The target is an Hpt domain-containing protein from Arthrobacter.

Target sequence: MMTTAEHAPDLLHREQLLDLADQLGPASCREFVGNYVAMWEGRFDRLRTAVIAADDAAAMDVVLSIKIASEMAGAQRLAALARCAQERLKQVGAADLASMLGVIAVCGQETMPCLLASLD

Starting nanobody (VHH), numbered sequentially along the chain: QVQLVESGGGVVQPGRSLRLSCAASGFTFRIYPMGWYRQAPGKQRELVAYIGVFNSETRYADSVKGRFTISRDNSKNTMYLQMNSLKPEDTAVYYCARALNGPDDVDYWGQGTQVTVSS

Predicted complex (target, then binder):
Amino acid sequence: MMTTAEHAPDLLHREQLLDLADQLGPASCREFVGNYVAMWEGRFDRLRTAVIAADDAAAMDVVLSIKIASEMAGAQRLAALARCAQERLKQVGAADLASMLGVIAVCGQETMPCLLASLD
Amino acid sequence: QVQLVESGGGVVQPGRSLRLSCAASGFTFRIYPMGWYRQAPGKQRELVAYIGVFNSETRYADSVKGRFTISRDNSKNTMYLQMNSLKPEDTAVYYCARALNGPDDVDYWGQGTQVTVSS
Repeated sequence: MMTTAEHAPDLLHREQLLDLADQLGPASCREFVGNYVAMWEGRFDRLRTAVIAADDAAAMDVVLSIKIASEMAGAQRLAALARCAQERLKQVGAADLASMLGVIAVCGQETMPCLLASLD
Repeated sequence: QVQLVESGGGVVQPGRSLRLSCAASGFTFRIYPMGWYRQAPGKQRELVAYIGVFNSETRYADSVKGRFTISRDNSKNTMYLQMNSLKPEDTAVYYCARALNGPDDVDYWGQGTQVTVSS
């Protein structure tokens, strides 16, 4: 359980956002983050569907998508949850993620407005 | 067990408002999309309003757009339908529903609540 021994990471990794802006330029960074935010509900819907269906392959596909996109966008807490979900998928399977869906949904609900507000 | 219990139906005059509530229990409410559907006598059940997990994805039937508002309160496990400017053609049994993959993929229905709009 991710929170039993440690404080939850901050919602955003702000240094990562600054690095992304430096590499891409402000306009491209804003577009990337905007797309990330716009895709979030669809990604969550895919995750829920895969978990309910106990579809390990579909669940792994979307968990990896969430992890990688969240790491790039600086959505640090959501990325940490995706890494935890990936490990539970490897060890048990998609049905085991049912207990994580609520925490992932809350994290996404909080993260997306924070990301949008962080854009210049 | 999944339960969806509608309330707030009744008889009202045209132009008036009603607010329907759907109390949900037996499942993790916040992670499911939800919808309001209605069935008038002799007609097929139709979508009225649909709300996604994050409240930002809402859809409405053309016939109710601008008059009805769907919302949800995850802390109370409750979905709402605010119905303004009611018309006789809004007369129907209104159903709360839990969805999976959009408004056409419903896996649980409530018992329904009657809304009657007449003078």

All structures and binding outcomes described here are computed predictions, and none has been measured in an experiment.

## Step 1: Glu57→Thr and Leu100→Asn

Swapping Glu57→Thr in CDR2 and Leu100→Asn in CDR3 is predicted to strengthen binding. The starting nanobody cannot be placed reliably on the target, but this variant can. Its Thr57 rests against the target's Glu41 and hydrogen-bonds to it, while Asn100 makes a backbone hydrogen bond with the target's Arg48.

Removing a negative charge near Glu41 plausibly helps, although neither swap can be credited alone. The variant carrying both becomes the current lead.

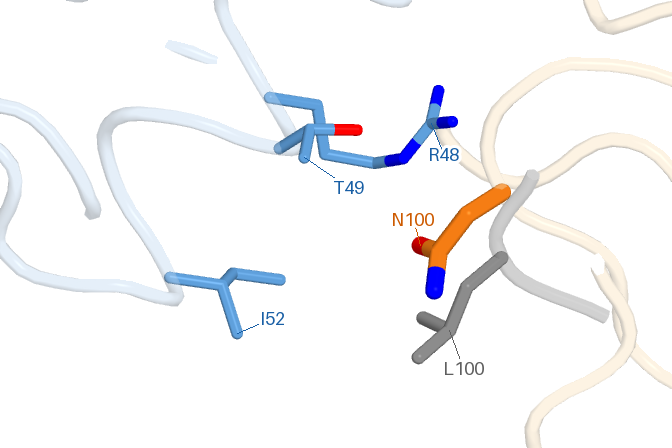
Leu100→Asn, with the old side chain in gray, the new one in orange, and target residues Arg48, Thr49 and Ile52 in blue. In every panel, a dashed line is a polar contact in that particular model; the text goes by what most predictions agree on, which may be fewer bonds.

## Step 2: Gly52→Asn

For Gly52→Asn in the binder's CDR2, the predicted effect is strongly negative. Gly52 only grazes the target's Glu41, and with asparagine there the binding arrangement becomes uncertain. The position may have no room for a side chain, or the loop may need a backbone shape that glycine adopts most easily. Gly52 stays.

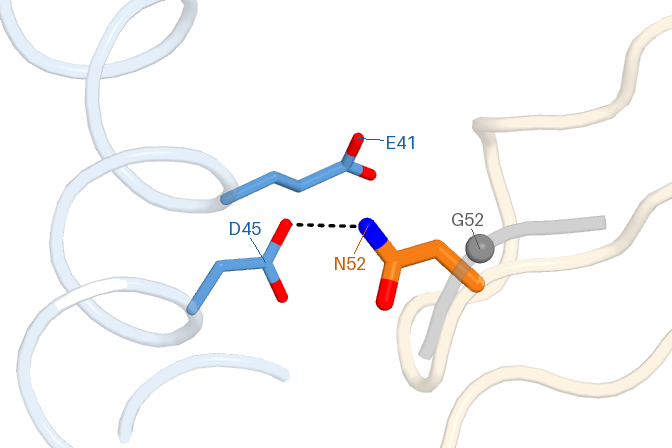
The binder's Gly52→Asn swap beside target residues Glu41 and Asp45.

## Step 3: Tyr32→Val

Tyr32→Val, in CDR1, is predicted to be very damaging. In the current lead the tyrosine lies against Arg48 and Ile52 of the target, whereas the valine variant has no dependable placement. Valine is hydrophobic but short and branched, so it probably cannot span both residues as a flat ring does. The swap is dropped.

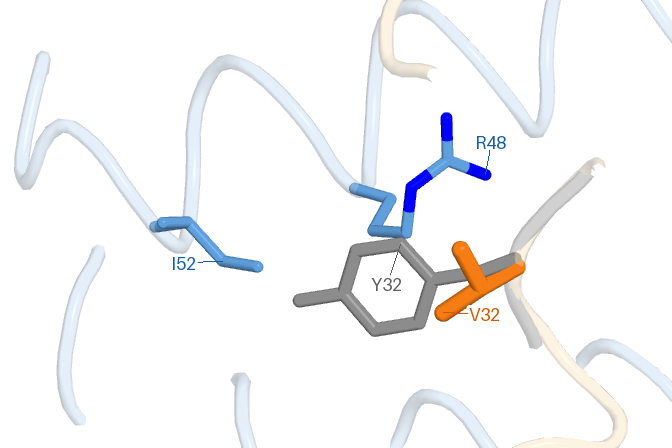
Tyr32→Val laid onto the earlier design's pose, with target residues Arg48 and Ile52.

## Step 4: Pro33→Gly

The neighboring CDR1 swap, Pro33→Gly, is predicted to weaken binding. Pro33 sits against the target's Arg48, and with glycine the prediction no longer settles on a clear complex. Proline restrains the backbone while glycine frees it, so the swap may cost both a contact surface and some loop rigidity. The current lead keeps its proline.

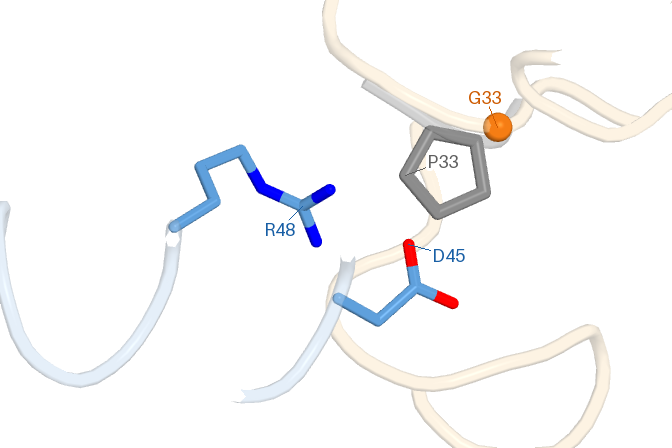
Pro33→Gly near Asp45 and Arg48 of the target.

## Step 5: Phe54→Arg and Asn101→Asp

Together, Phe54→Arg in CDR2 and Asn101→Asp in CDR3 are predicted to weaken binding greatly. In the current lead, Phe54 nestles among the target's helical residues Trp40, Glu41, Phe44, Ala105 and Gln109, and Asn101 hydrogen-bonds to the target's Thr49. The double variant cannot be positioned with confidence.

A charged arginine seems a poor match for that partly aromatic patch, and aspartate gives up asparagine's side-chain hydrogen-bond donor while adding a charge. Either or both could be responsible, and neither is kept.

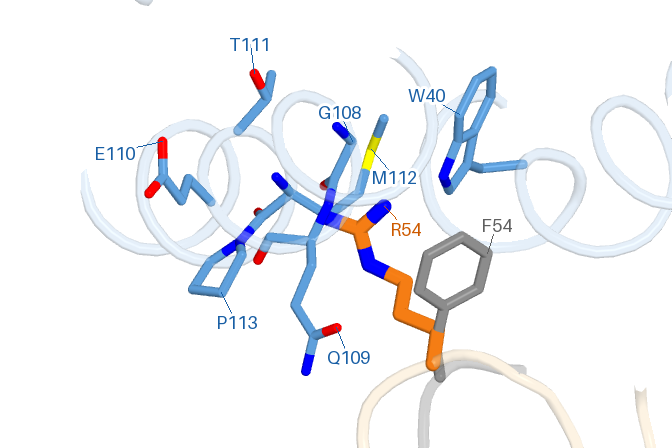
Phe54→Arg overlaid on the earlier design's pose, with target residues including Trp40, Gly108, Gln109 and Met112.

## Step 6: Tyr32→Phe

Tyr32→Phe is predicted to be advantageous. Phenylalanine covers the same target residues as tyrosine, Arg48 and Ile52, so the contacts alone do not explain the gain. The only chemical difference is the missing hydroxyl, and a wholly nonpolar ring may sit more comfortably by the isoleucine and the hydrocarbon stretch of the arginine. Phe32 joins the current lead.

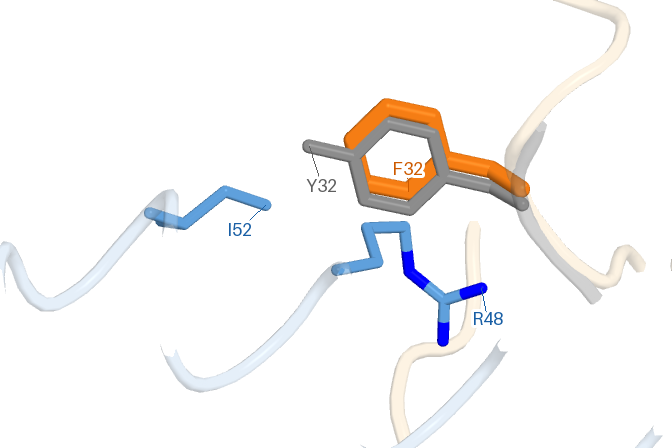
Tyr32→Phe alongside target residues Arg48 and Ile52.

## Step 7: Phe32→Met

The predicted effect of Phe32→Met is negative. Methionine still reaches the target's Arg48 and Ile52, although the binder's adjacent Ile31 stops leaning on Arg48. A flexible hydrophobic chain can apparently cover this site, but it probably offers a less flat and less rigid surface than a ring. Phe32 remains.

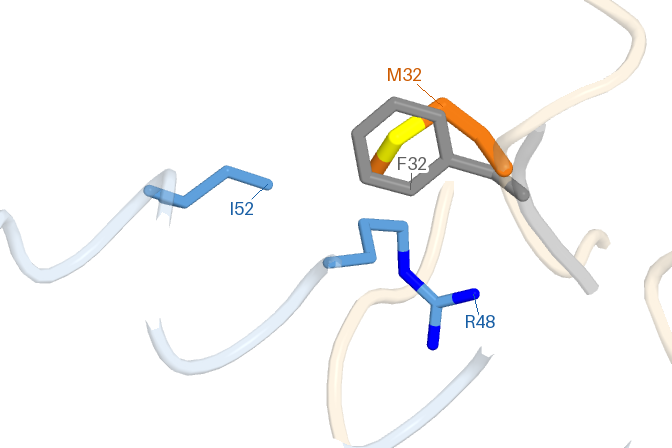
Phe32→Met with the target's Arg48 and Ile52.

## Step 8: Arg30→Ile

Arg30→Ile, in CDR1, is predicted to be tolerated, leaving binding about the same. Arg30 touches the target's Val106 and hydrogen-bonds to its Gln109. Isoleucine meets the target's Ala105 instead, and the binder's Ile31 again loses its packing against Arg48.

The new hydrophobic contact may offset the losses, or the lost contacts may contribute little. With no clear gain, the current lead retains Arg30.

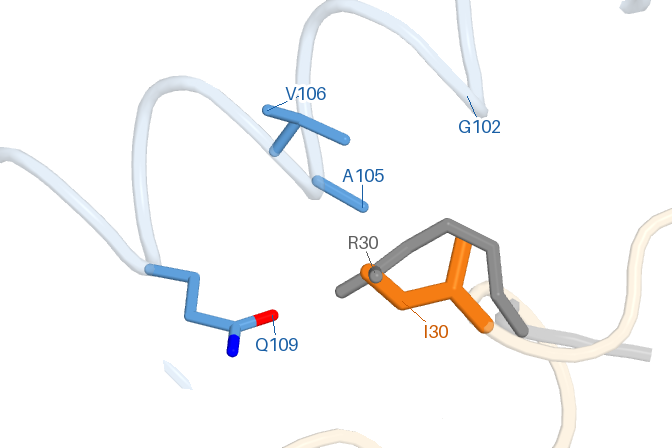
Arg30→Ile near target residues Gly102, Ala105, Val106 and Gln109.

## Step 9: Thr57→Lys

Thr57→Lys is predicted to weaken binding sharply. Lysine stays in contact with the target's Glu41 but lacks the hydrogen bond that threonine makes to it. A positive charge beside a glutamate looks attractive, yet no salt bridge appears in the modelled complex. This suggests that a short, well-placed hydrogen-bond donor matters more here than opposite charge. Thr57 is kept.

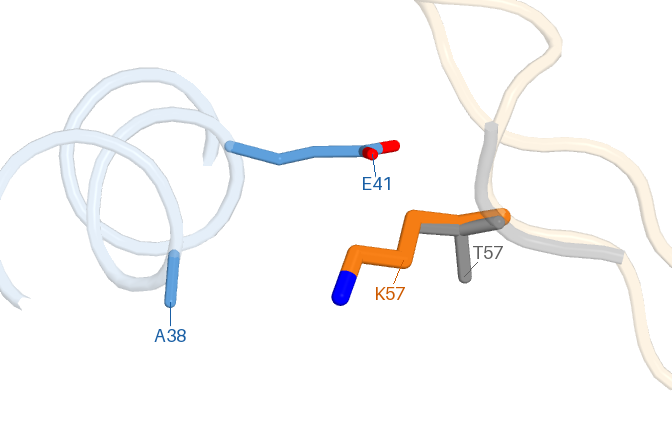
Thr57→Lys beside Ala38 and Glu41 of the target.

## Step 10: Arg30→Met and Ile31→Tyr

The paired CDR1 swaps Arg30→Met and Ile31→Tyr have a large negative predicted effect. In the current lead, Arg30 contacts the target's Val106 and Gln109. Ile31 fits against the target's Phe44, Arg48 and Leu101 and makes a backbone hydrogen bond with that arginine. With both replaced, no reliable binding geometry emerges.

Since position 30 accepts isoleucine, the likelier cause is a tyrosine too bulky for the space Ile31 fills, but this step does not separate the two. Both swaps are discarded.

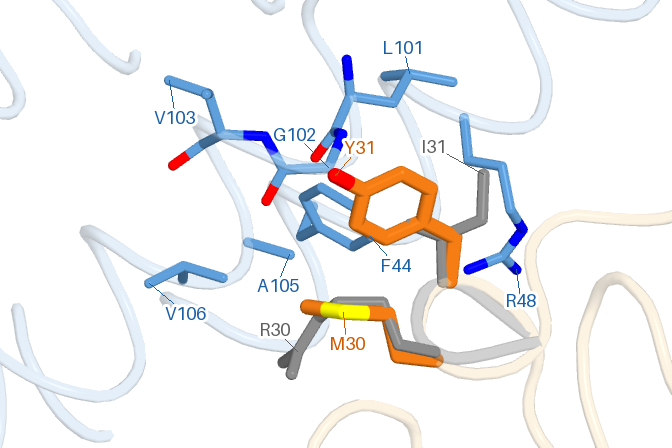
Arg30→Met and Ile31→Tyr laid onto the earlier design's pose, with target residues including Phe44, Arg48, Leu101 and Val106.

## Step 11: Asn55→Gly

Asn55→Gly, in CDR2, is predicted to strengthen binding greatly. Neither residue makes a lasting contact with the target, and the changes appear elsewhere. The binder's Val53 now presses against the target's Glu41, and its Asn101 against the target's Thr49, while Ile31 gives up its packing with Arg48.

The benefit is probably indirect. Glycine permits backbone angles that are costly for other residues, which may let the loop bearing Val53 and Phe54 seat more easily. Gly55 is carried into the current lead.

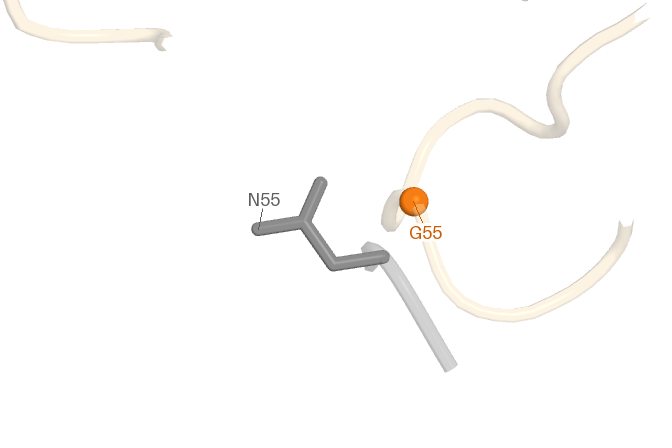
Asn55→Gly, with no target residue near enough to be drawn.

## Step 12: Phe54→Leu

The swap Phe54→Leu is predicted to be highly damaging. Phe54 still occupies the patch formed by the target's Trp40, Glu41, Phe44, Ala105 and Gln109, and with leucine the nanobody's position becomes doubtful. Hydrophobicity alone seems insufficient, perhaps because leucine offers no flat face to the target's aromatic side chains. The current lead is unchanged.

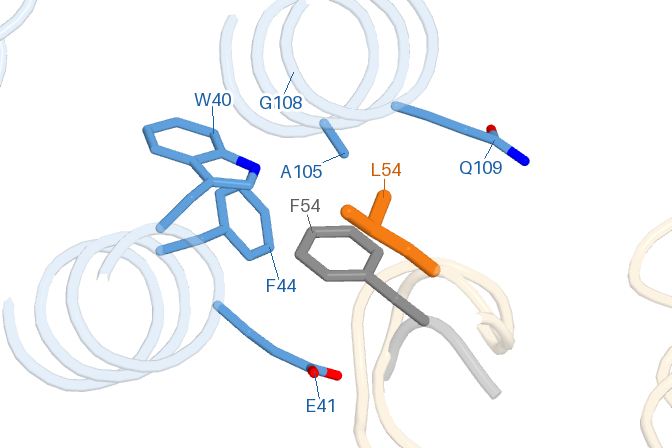
Phe54→Leu among target residues Trp40, Glu41, Phe44, Ala105, Gly108 and Gln109.

## Step 13: Phe54→Thr

With Phe54→Thr, predicted binding is much weaker. The ring that lies against the target's Trp40 and Phe44 is gone, and the variant finds no convincing placement. Threonine is small and partly polar, so it would probably leave much of this patch uncovered. Phe54 stays.

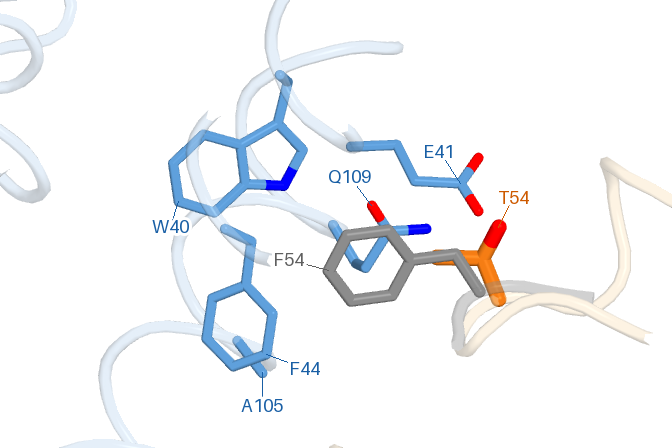
Phe54→Thr overlaid on the earlier design's pose, with the target's Trp40, Glu41, Phe44, Ala105 and Gln109.

## Step 14: Asn100→His

In CDR3, Asn100→His has a negative predicted effect. In the current lead, Asn100 holds the target's Arg48 through both backbone and side-chain hydrogen bonding. Histidine keeps only the backbone bond. It adds a contact with the target's Ile52, and the binder's Asn101 gains a hydrogen bond to the target's Thr49.

Those additions apparently do not make up for the lost bond to Arg48, whose positively charged group suits the amide oxygen of asparagine. Asn100 is retained.

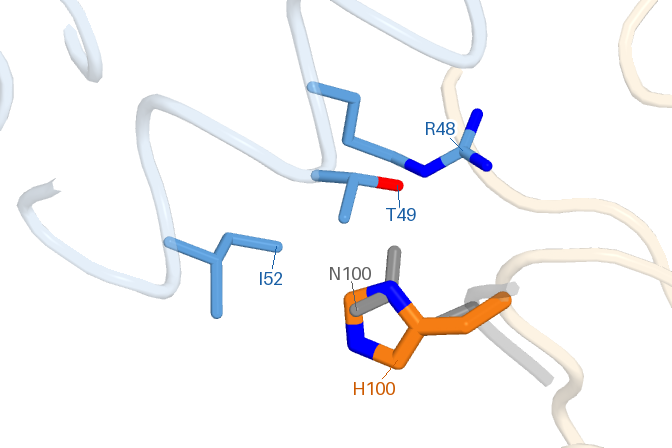
Asn100→His beside target residues Arg48, Thr49 and Ile52.

## Step 15: Phe54→Trp

Phe54→Trp is predicted to weaken binding severely. Although tryptophan is aromatic, the defined fit around the target's Trp40, Phe44 and Ala105 gives way to an uncertain complex. Its double ring may be too large for the site. Taken with leucine and threonine, this points to a preference for phenylalanine's particular size and shape, and the current lead keeps it.

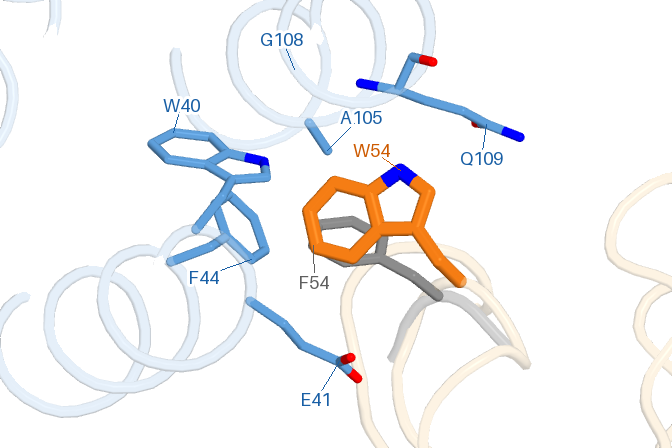
Phe54→Trp with Trp40, Glu41, Phe44, Ala105, Gly108 and Gln109 of the target.

## Step 16: Phe32→Asn

The predicted effect of Phe32→Asn is strongly negative. Where phenylalanine covers the target's Arg48 and Ile52, asparagine merely brushes Arg48. Over in CDR2, the binder's Phe54, Gly55 and Ser56 gain backbone hydrogen bonds to the target's Glu41.

The extra polar contacts seem unable to replace the lost nonpolar surface, perhaps because such bonds largely substitute for ones already made with water. The swap is not adopted.

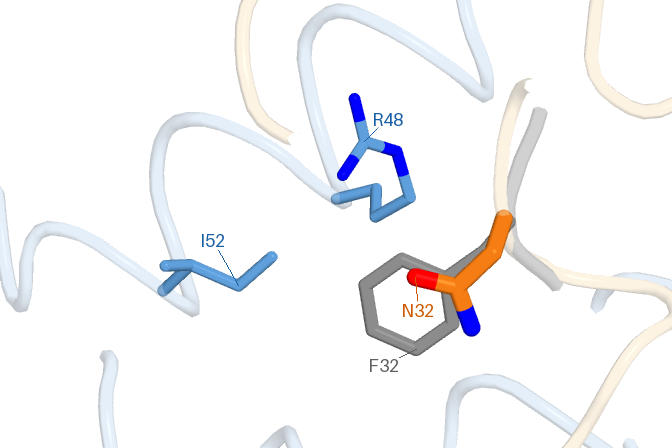
Phe32→Asn next to target residues Arg48 and Ile52.

## Step 17: Pro33→Gln

Pro33→Gln is predicted to be very damaging. Glutamine trades proline's contact with the target's Arg48 for a hydrogen bond to the target's Asp45, and the binder's Ile31 settles back against Arg48. As with glycine at this position, the likely cost is the loss of a compact ring that both meets the target and shapes CDR1. Pro33 stays.

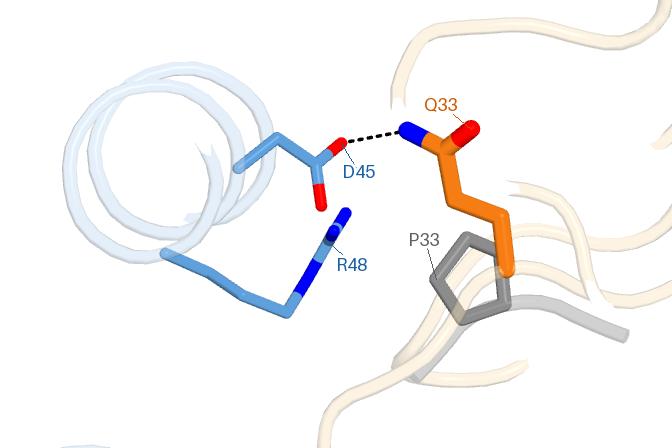
Pro33→Gln with the target's Asp45 and Arg48.

## The best design

The best design overall is the lead from step 11, which carries Tyr32→Phe, Asn55→Gly, Glu57→Thr and Leu100→Asn. It is predicted to bind far better than the starting nanobody, and its interface is modelled with confidence.

Final sequence: QVQLVESGGGVVQPGRSLRLSCAASGFTFRIFPMGWYRQAPGKQRELVAYIGVFGSTTRYADSVKGRFTISRDNSKNTMYLQMNSLKPEDTAVYYCARANNGPDDVDYWGQGTQVTVSS

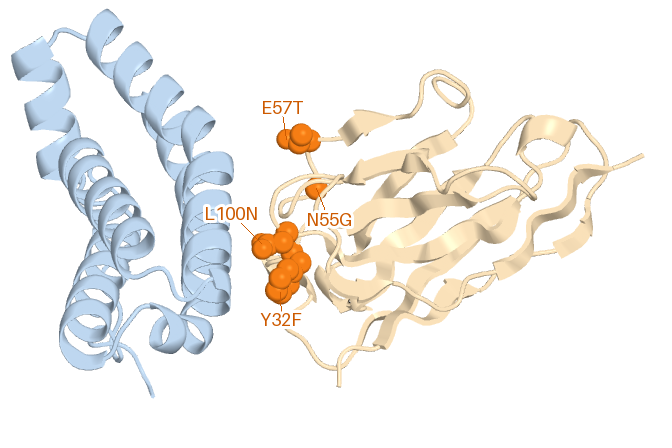
The whole final complex, with the target in pale blue, the binder in pale orange, and the side chains that differ from the start as orange spheres.

## What this target wants from a binder

The predictions favor two phenylalanines on the target's helical surface. The binder's Phe54 fills the patch of Trp40, Glu41, Phe44, Ala105 and Gln109, where smaller and larger replacements both fare much worse. Its Phe32 covers Arg48 and Ile52 and is preferred over tyrosine and methionine, with short side chains least suitable.

The target's Arg48 is also held by the binder's Pro33, by hydrogen bonds with Asn100, and by a backbone bond with Ile31, whose hydrophobic side chain lies on the target's Phe44 and Leu101. Beside the target's Glu41, the predictions favor a short hydrogen-bond donor, Thr57. The binder's Val53 and Asn101 add packing, though neither is varied alone. Glycine is preferred at binder positions 52 and 55, probably for space or loop shape, while position 30 accepts arginine or isoleucine.

On these predictions, the swaps to avoid are those that replace either phenylalanine or Pro33, put asparagine at either glycine position, or give up the side-chain hydrogen bonds at positions 57 and 100, even when new contacts appear in exchange.